The binder covers a largely helical surface of the four-helix bundle copper-binding protein from Erwinia, where acidic side chains mingle with polar and nonpolar ones. It is a minibinder of 94 residues.

Target sequence: MSEMNQLCINACLSCLAACERCATACLQEPNLEHLRDCIRLDRQCAVLCGMTAQLLAMDSDYAPQICKLCADACEKCGKTCSQHDHDHCQICATACFDCAESCRGIAMRLP

Starting binder sequence: GELTPEERAFAASQRIGRINPRLKVAIRRRAVDGDDNTDEIAALIEEAGLTPEDVELLRILFAYIAEQYEAFTADEMSEILAEALRVAEERKAA

This is the structural model for those sequences.
């Protein structure tokens, strides 16, 4: 169980970094208007991933609830970013999908 | 300790995403969204320049997806991978 927590922590931290890099890179693209949703979802996903990693590291009783929310946010962010043919968007999408899948494993503990 | 099956699958997914993130996304579109994108996956495999070890990671990833999403049986996902690898090999010969 603690190894599953560590796997999810690593996925969340990777996703946090990828989302922040992607949001920053999107601001430099000439088609910025088409990237507004990607930027917004990246920033929201990064916040949730950071909080999720912290709560998992604490073995918090709230971790399954936060993981459910984080998984949903990462799924939406990953789908949105995957629609854009920029390397930073595609890298972010893969990190988001990995994080969402790992978080769902933790969220399965919810009643 | 030794990696659990879930840990091995996650590591394979991360490795494939680092080699070619578009390949990872395309595989997911096949398995989750049902896109008929074998030619796209084959092109992305060829582009990635996978080693034999990386091809084994692809097999692990496909098996994990079959288990995780239940849209395809393990045999069906194996056939999808085999077809994509065959098409990628044909692209090299061209």
């Amino acid at each position: 169980m603690s190894e599953m927590n560590q796997l999810c922590i690593n996925a969340c931290l990777s996703c946090l970094a990828a989302c922040e890099r992607c949001a920053t890179a999107c601001l430099q693209e000439p088609n910025l208007e088409h990237l507004r949703d990607c930027i917004r979802l990246d920033r929201q996903c990064a916040v949730l991933c950071g909080m999720t990693a912290q709560l998992l590291a604490m073995d918090s009783d709230y971790a399954p609830q936060i993981c459910k929310l984080c998984a949903d946010a990462c799924e939406k962010c990953g789908k949105t970013c995957s629609q854009h043919d920029h390397d930073h968007c595609q890298i972010c999408a893969t990190a988001c999908f990995d994080c969402a899948e790992s978080c769902r494993g933790i969220a399965m503990r919810l009643p | 300790g030794e990696l659990t099956p879930e840990e091995r699958a996650f590591a394979a997914s991360q490795r494939i995403g680092r080699i070619n993130p578009r390949l990872k996304v395309a595989i997911r579109r096949r398995a989750v969204d049902g896109d008929d994108n074998t030619d796209e996956i084959a092109a992305l495999i060829e582009e990635a320049g996978l080693t034999p070890e990386d091809v084994e990671l692809l097999r692990i990833l496909f098996a994990y997806i079959a288990e995780q999403y239940e849209a395809f049986t393990a045999d069906e996902m194996s056939e999808i991978l085999a077809e994509a690898l065959r098409v990628a090999e044909e692209r090299k010969a061209a």

Every structure and outcome here comes from a model's prediction, not from an experiment. Each step mutates the incumbent, the best design so far, and is compared with it. Mutated residues always belong to the binder.

Q: Does binding get worse or better with Phe10Val and Val25Tyr?

A: Far worse, the model predicts. In the start, Phe10 in helix 1 rests against target Leu7, Ala11 and Asp98, while Val25 in helix 2 meets target Ser82. The variant cannot be placed reliably. Valine may underfill the first site, or tyrosine may crowd the second.

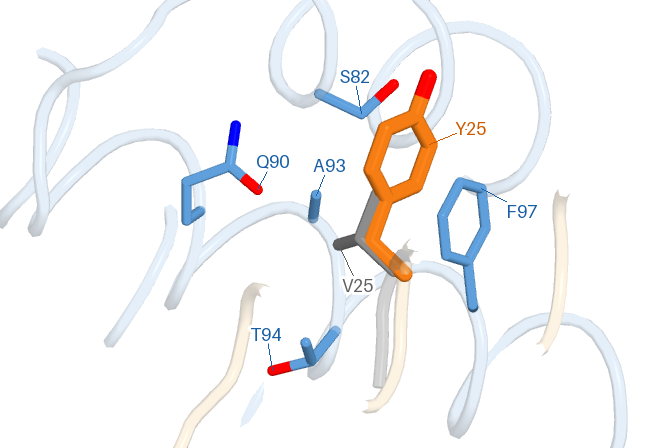
Val25Tyr on the earlier pose near target Ser82, Gln90 and Phe97, with the old side chain gray, the new one orange and target residues blue. Here and below, any dashes link polar atoms that lie close in one sampled model; the text follows the consensus of the predictions, so the two can differ.

Q: How do Phe10Leu and Ile65Leu alter the interaction?

A: The predicted interaction is enhanced, and both mutations enter the incumbent. Leu10 keeps target Leu7 and Asp98 and trades Ala11 for Ser102. Nearby, binder Glu7 gains contact with target Glu3 and a hydrogen bond to the Met4 backbone, and binder Gln14 reaches target Asp98. Position 65 in helix 4 has no lasting contact either way. Leucine at 10 may let helix 1 settle better, though neither mutation is tested alone.

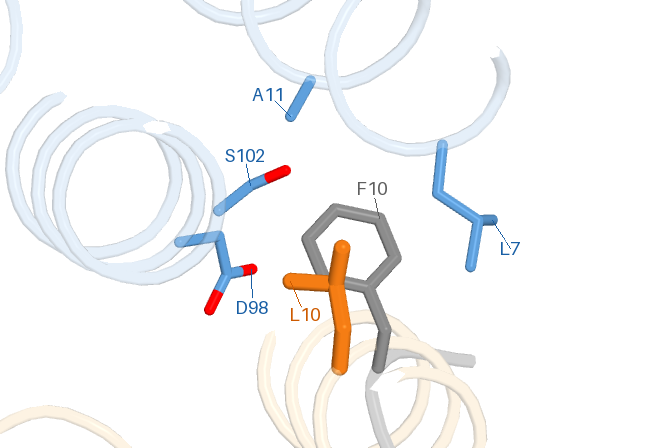
Phe10Leu beside target Leu7, Ala11, Asp98 and Ser102.

Q: Do Pro21Leu and Tyr69Arg sacrifice binding strength?

A: Yes, a great deal of predicted strength, and no dependable complex emerges. Pro21 in helix 2 fits against target Gln90 and Ile91, and the binder's loop residue Tyr69 hydrogen-bonds to target Glu101 and Arg104. Losing proline's compact ring could spoil the fit, and a new arginine could repel Arg104.

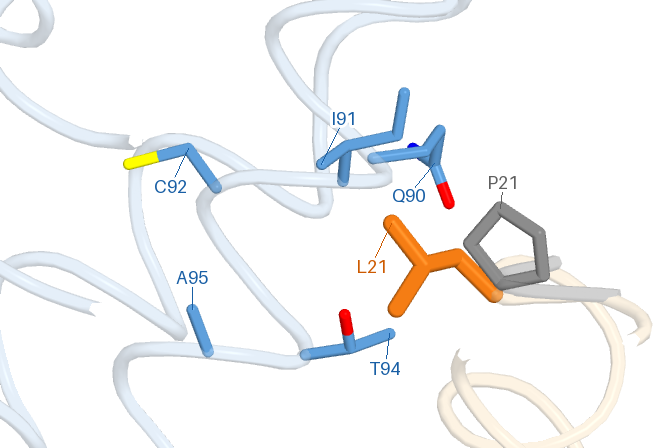
Pro21Leu on the earlier pose near target Gln90, Ile91 and Thr94.

Q: Which direction does affinity move with Lys24Ile and Gln68Asn?

A: Downward, by prediction. In helix 2, isoleucine keeps lysine's contact with target Thr94 but cannot form its salt bridge to Asp98, which is the likely cost. Neither residue at 68 engages the target steadily. Elsewhere, binder Tyr64 picks up target Glu101, while binder Glu7 and Gln14 let go of target Glu3 and Asp98, respectively.

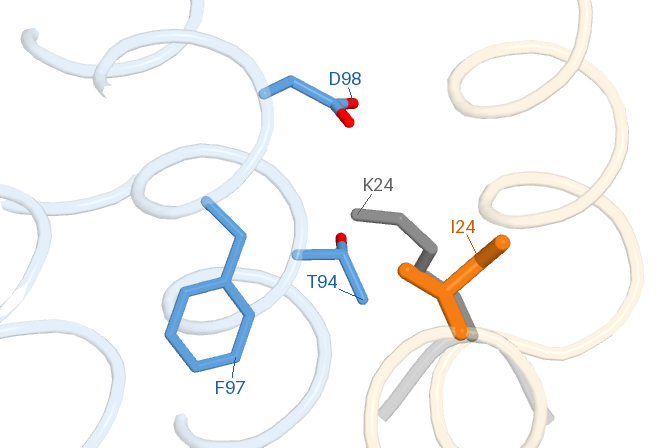
Lys24Ile beside target Thr94, Phe97 and Asp98.

Q: Is binding worse or better with Arg22Asp?

A: Much worse, according to the model, which finds no convincing way to seat the binder. Arg22 in helix 2 forms salt bridges with target Asp85 and Asp87 and leans on Gln90. Aspartate puts a short, negative side chain before those acids, presumably turning attraction into repulsion.

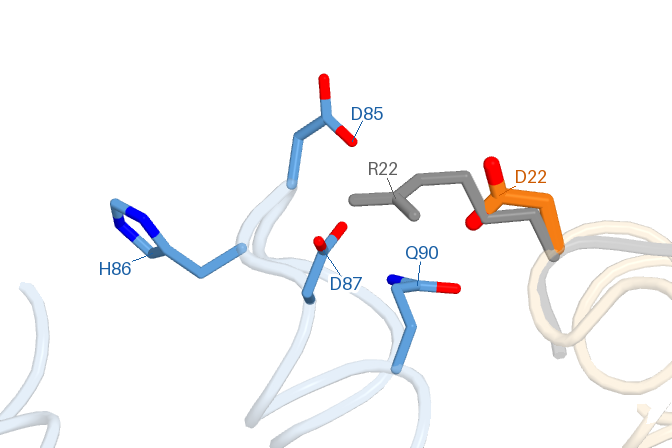
Arg22Asp on the earlier pose near target Asp85, Asp87 and Gln90.

Q: What do Glu6Ile and Arg28Glu do to the interaction?

A: The computed interaction is greatly diminished, and the binder's placement becomes uncertain. Glu6 in helix 1 has no steady partner. Arg28 in helix 2, although close to the target's positive Arg104, pairs with its Glu75 and Glu101 and lies against Phe97. Reversing the charge between those glutamates is the likelier cause.

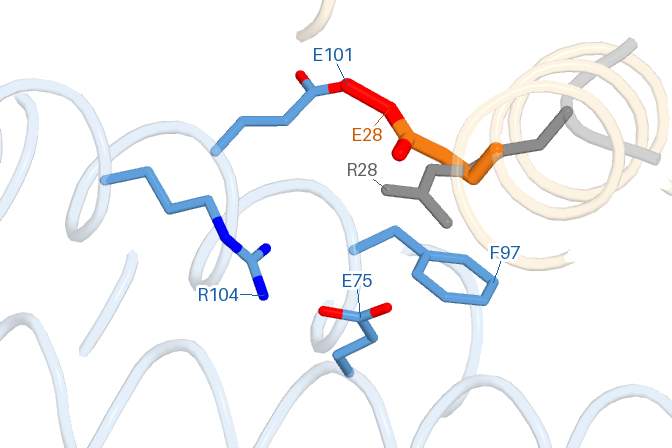
Arg28Glu among target Glu75, Phe97, Glu101 and Arg104.

Q: Do Arg28Tyr and Glu89Arg give up binding strength?

A: Yes, predicted strength falls. Tyr28 retains the contact with target Phe97 but loses the salt bridges to Glu75 and Glu101. Position 89 in helix 5 stays out of the interface. The loss is milder than in the previous step, suggesting that a neutral ring can do part of arginine's job.

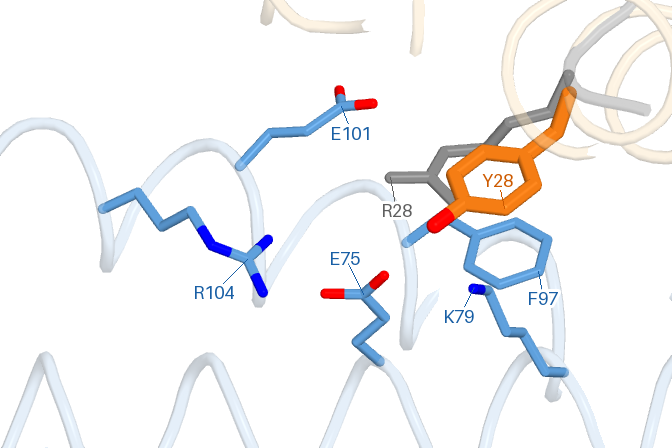
Arg28Tyr among target Glu75, Phe97 and Glu101.

Q: Where does affinity go with Leu10Glu and Lys24Asn?

A: Steeply downward in the prediction, with no trustworthy bound arrangement. Glutamate brings a charge to where leucine touches target Leu7, Asp98 and Ser102, while asparagine removes the lysine that meets target Thr94 and pairs with Asp98. Both could make the binder less welcoming to that aspartate.

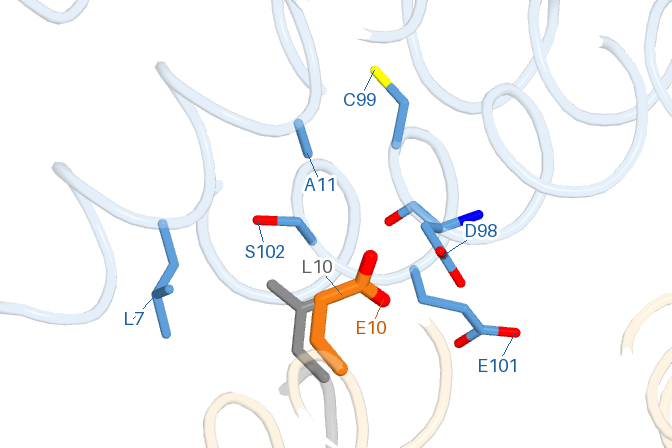
Leu10Glu on the earlier pose near target Leu7, Asp98 and Ser102.

Q: Does Arg22Gly make binding worse or better?

A: Far worse, as modelled, and the complex is left unresolved. Glycine offers no side chain to target Asp85, Asp87 or Gln90, and it may loosen the helix. Since it adds no negative charge, repulsion alone cannot explain both results at position 22; the arginine itself appears to matter.

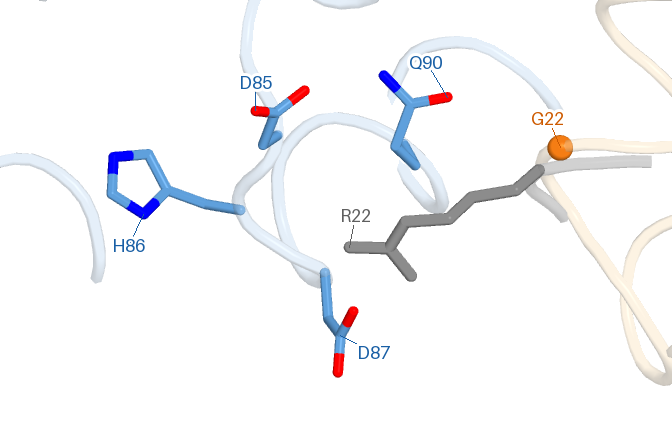
Arg22Gly beside target Asp85, His86, Asp87 and Gln90.

Q: How does the interaction respond to Pro21Arg and Val25Thr?

A: It is predicted to weaken sharply, leaving no reliable structure to inspect. Arginine may be too bulky for proline's place against target Gln90 and Ile91. Threonine keeps valine's shape but makes the contact with target Ser82 more polar. Either could contribute.

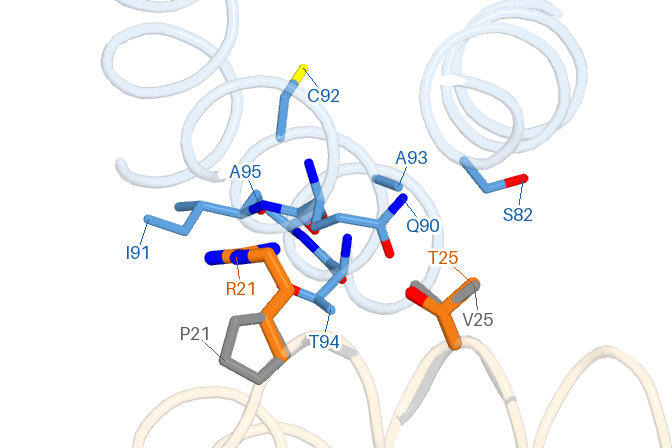
Pro21Arg and Val25Thr on the earlier pose near target Ser82, Gln90 and Ile91.

Q: Does Ala11Leu sacrifice binding strength?

A: No, predicted strength improves, and this variant becomes the incumbent. Alanine at this helix 1 position makes no lasting contact, whereas leucine reaches target Leu7. The mutation stands alone, so the gain belongs to it, probably through the burial of more nonpolar surface.

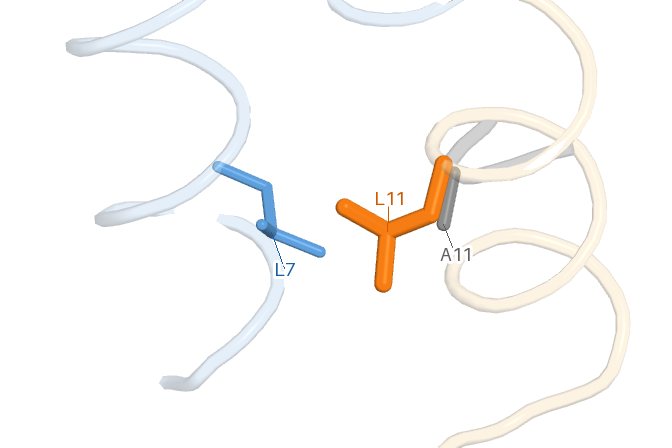
Ala11Leu beside target Leu7.

Q: Which way does affinity move with Pro21Gln and Arg28Phe?

A: Far downward, the model predicts, and it cannot position the binder with confidence. Glutamine replaces the proline nestled against target Gln90 and Ile91. Phenylalanine might still suit target Phe97 but cannot form salt bridges with Glu75 or Glu101. Tyrosine at 28 came with a smaller loss, which hints that replacing proline adds to the damage.

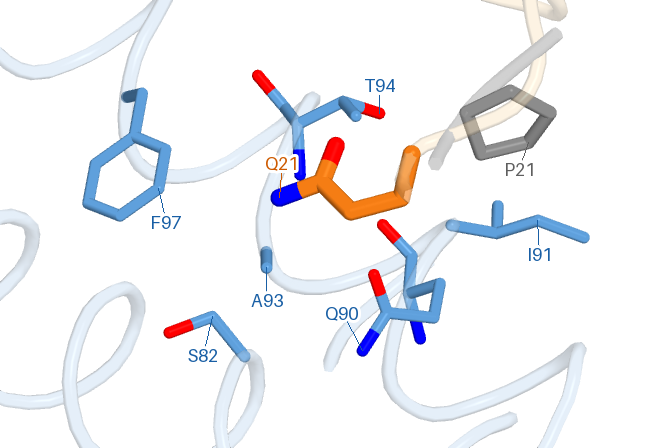
Pro21Gln on the earlier pose near target Gln90, Ile91 and Thr94.

Q: With Glu7Met and Leu61Tyr, does binding get worse or better?

A: Far better, by prediction, and both join the incumbent. Met7 still touches target Glu3 and Met4, though it gives up glutamate's contact with Leu7 and hydrogen bond to the Met4 backbone. In helix 4, where Leu61 had no steady partner, Tyr61 lies against target Glu101 and hydrogen-bonds to it.

The surroundings shift too. Binder Leu10 exchanges target Asp98 for Met4 and Glu101, and binder Ser13 gains a hydrogen bond to Glu101 as binder Tyr69 loses its own. Removing a negative charge beside Glu3 and reaching Glu101 are both plausible benefits, but their shares cannot be separated.

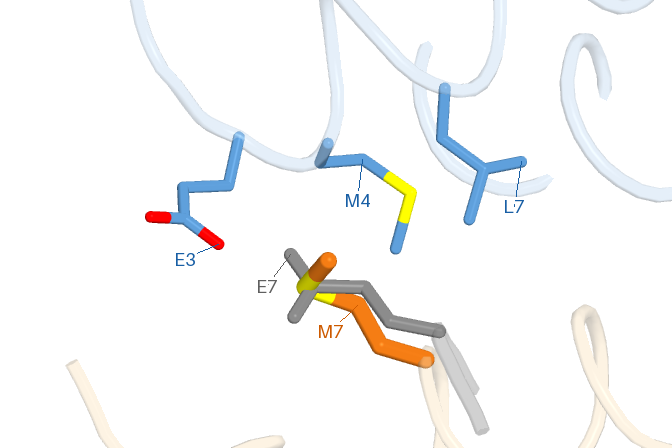
Glu7Met beside target Glu3, Met4 and Leu7.

Q: How do Gln14Arg and Lys24Ser change the interaction?

A: The modelled interaction is greatly diminished. Arg14 in helix 1 touches target Asp98 as glutamine did, but Ser24 loses the salt bridge to it and only grazes target Thr94. Binder Tyr69 also comes away from target Glu75 and Arg104, although the backbone of binder Pro21 gains a hydrogen bond to Thr94. A positive charge at 14 apparently cannot stand in for Lys24.

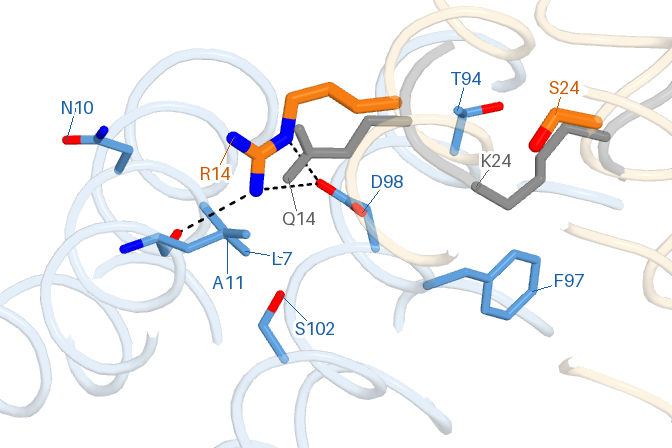
Gln14Arg and Lys24Ser near target Thr94, Phe97 and Asp98.

Q: Do Leu10Lys and Tyr69Ile cost binding strength?

A: Yes, the expected loss is large. Lys10 keeps target Met4 and Ser102 but loses Leu7 and Glu101. Ile69 retains neither tyrosine's hydrogen bond to target Glu75 nor its packing against Glu75 and Arg104, and binder Tyr61 no longer rests on Glu101. Added positive charge does not seem to offset lost packing, even on this acidic surface.

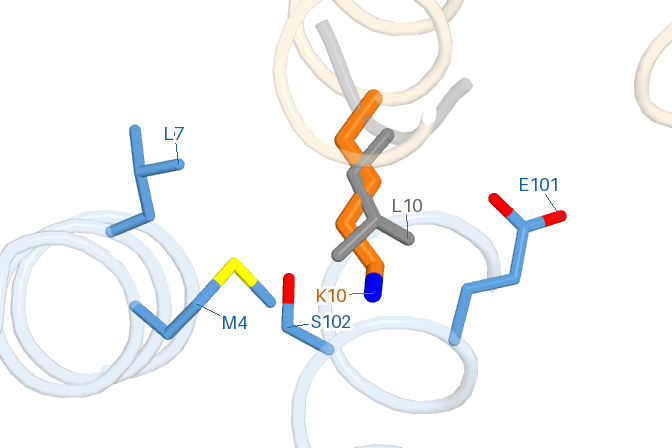
Leu10Lys among target Met4, Leu7, Glu101 and Ser102.

Q: In which direction do Ser13Tyr and Gln14Ser take affinity?

A: Sharply downward, as computed, with no credible placement of the binder. Ser13 in helix 1 hydrogen-bonds to target Asp98 and Glu101, and a tyrosine may be too large for that space. Serine at 14 may also be too short to keep glutamine's contact with Asp98.

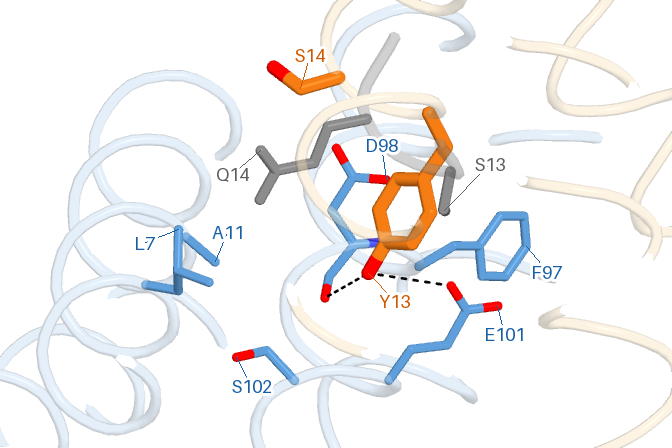
Ser13Tyr and Gln14Ser near target Phe97, Asp98 and Glu101.

The best design overall is the incumbent carrying Glu7Met, Phe10Leu, Ala11Leu, Leu61Tyr and Ile65Leu. It is predicted to bind far better than the start, and its interface is modelled with confidence.

Final binder sequence: GELTPEMRALLASQRIGRINPRLKVAIRRRAVDGDDNTDEIAALIEEAGLTPEDVELLRIYFAYLAEQYEAFTADEMSEILAEALRVAEERKAA

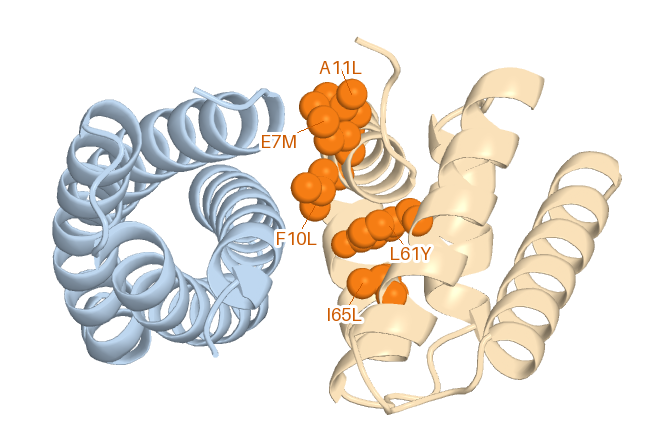
The whole final complex, with the target pale blue, the binder pale orange and side chains that differ from the start as orange spheres.

Against this target, the predictions favor long, positive side chains on binder helix 2: Arg22 for target Asp85 and Asp87, Lys24 for target Asp98, and Arg28 for target Glu75 and Glu101. The evidence is cleanest for Arg22, the only one of these mutated alone. Compact Pro21 and Val25 complete that face.

On helix 1, they favor nonpolar Met7, Leu10 and Leu11 over the patch around target Met4 and Leu7, with a small hydrogen-bonding serine at 13. Binder tyrosines at 61 and 69 supply both packing and hydrogen bonds to target Glu101 and Glu75, respectively.

They disfavor removing or reversing those positive charges on helix 2. Judging only from paired mutations, they also disfavor replacing Pro21 or Tyr69, putting a charged or undersized residue at 10, and adding bulk at 13 or 25.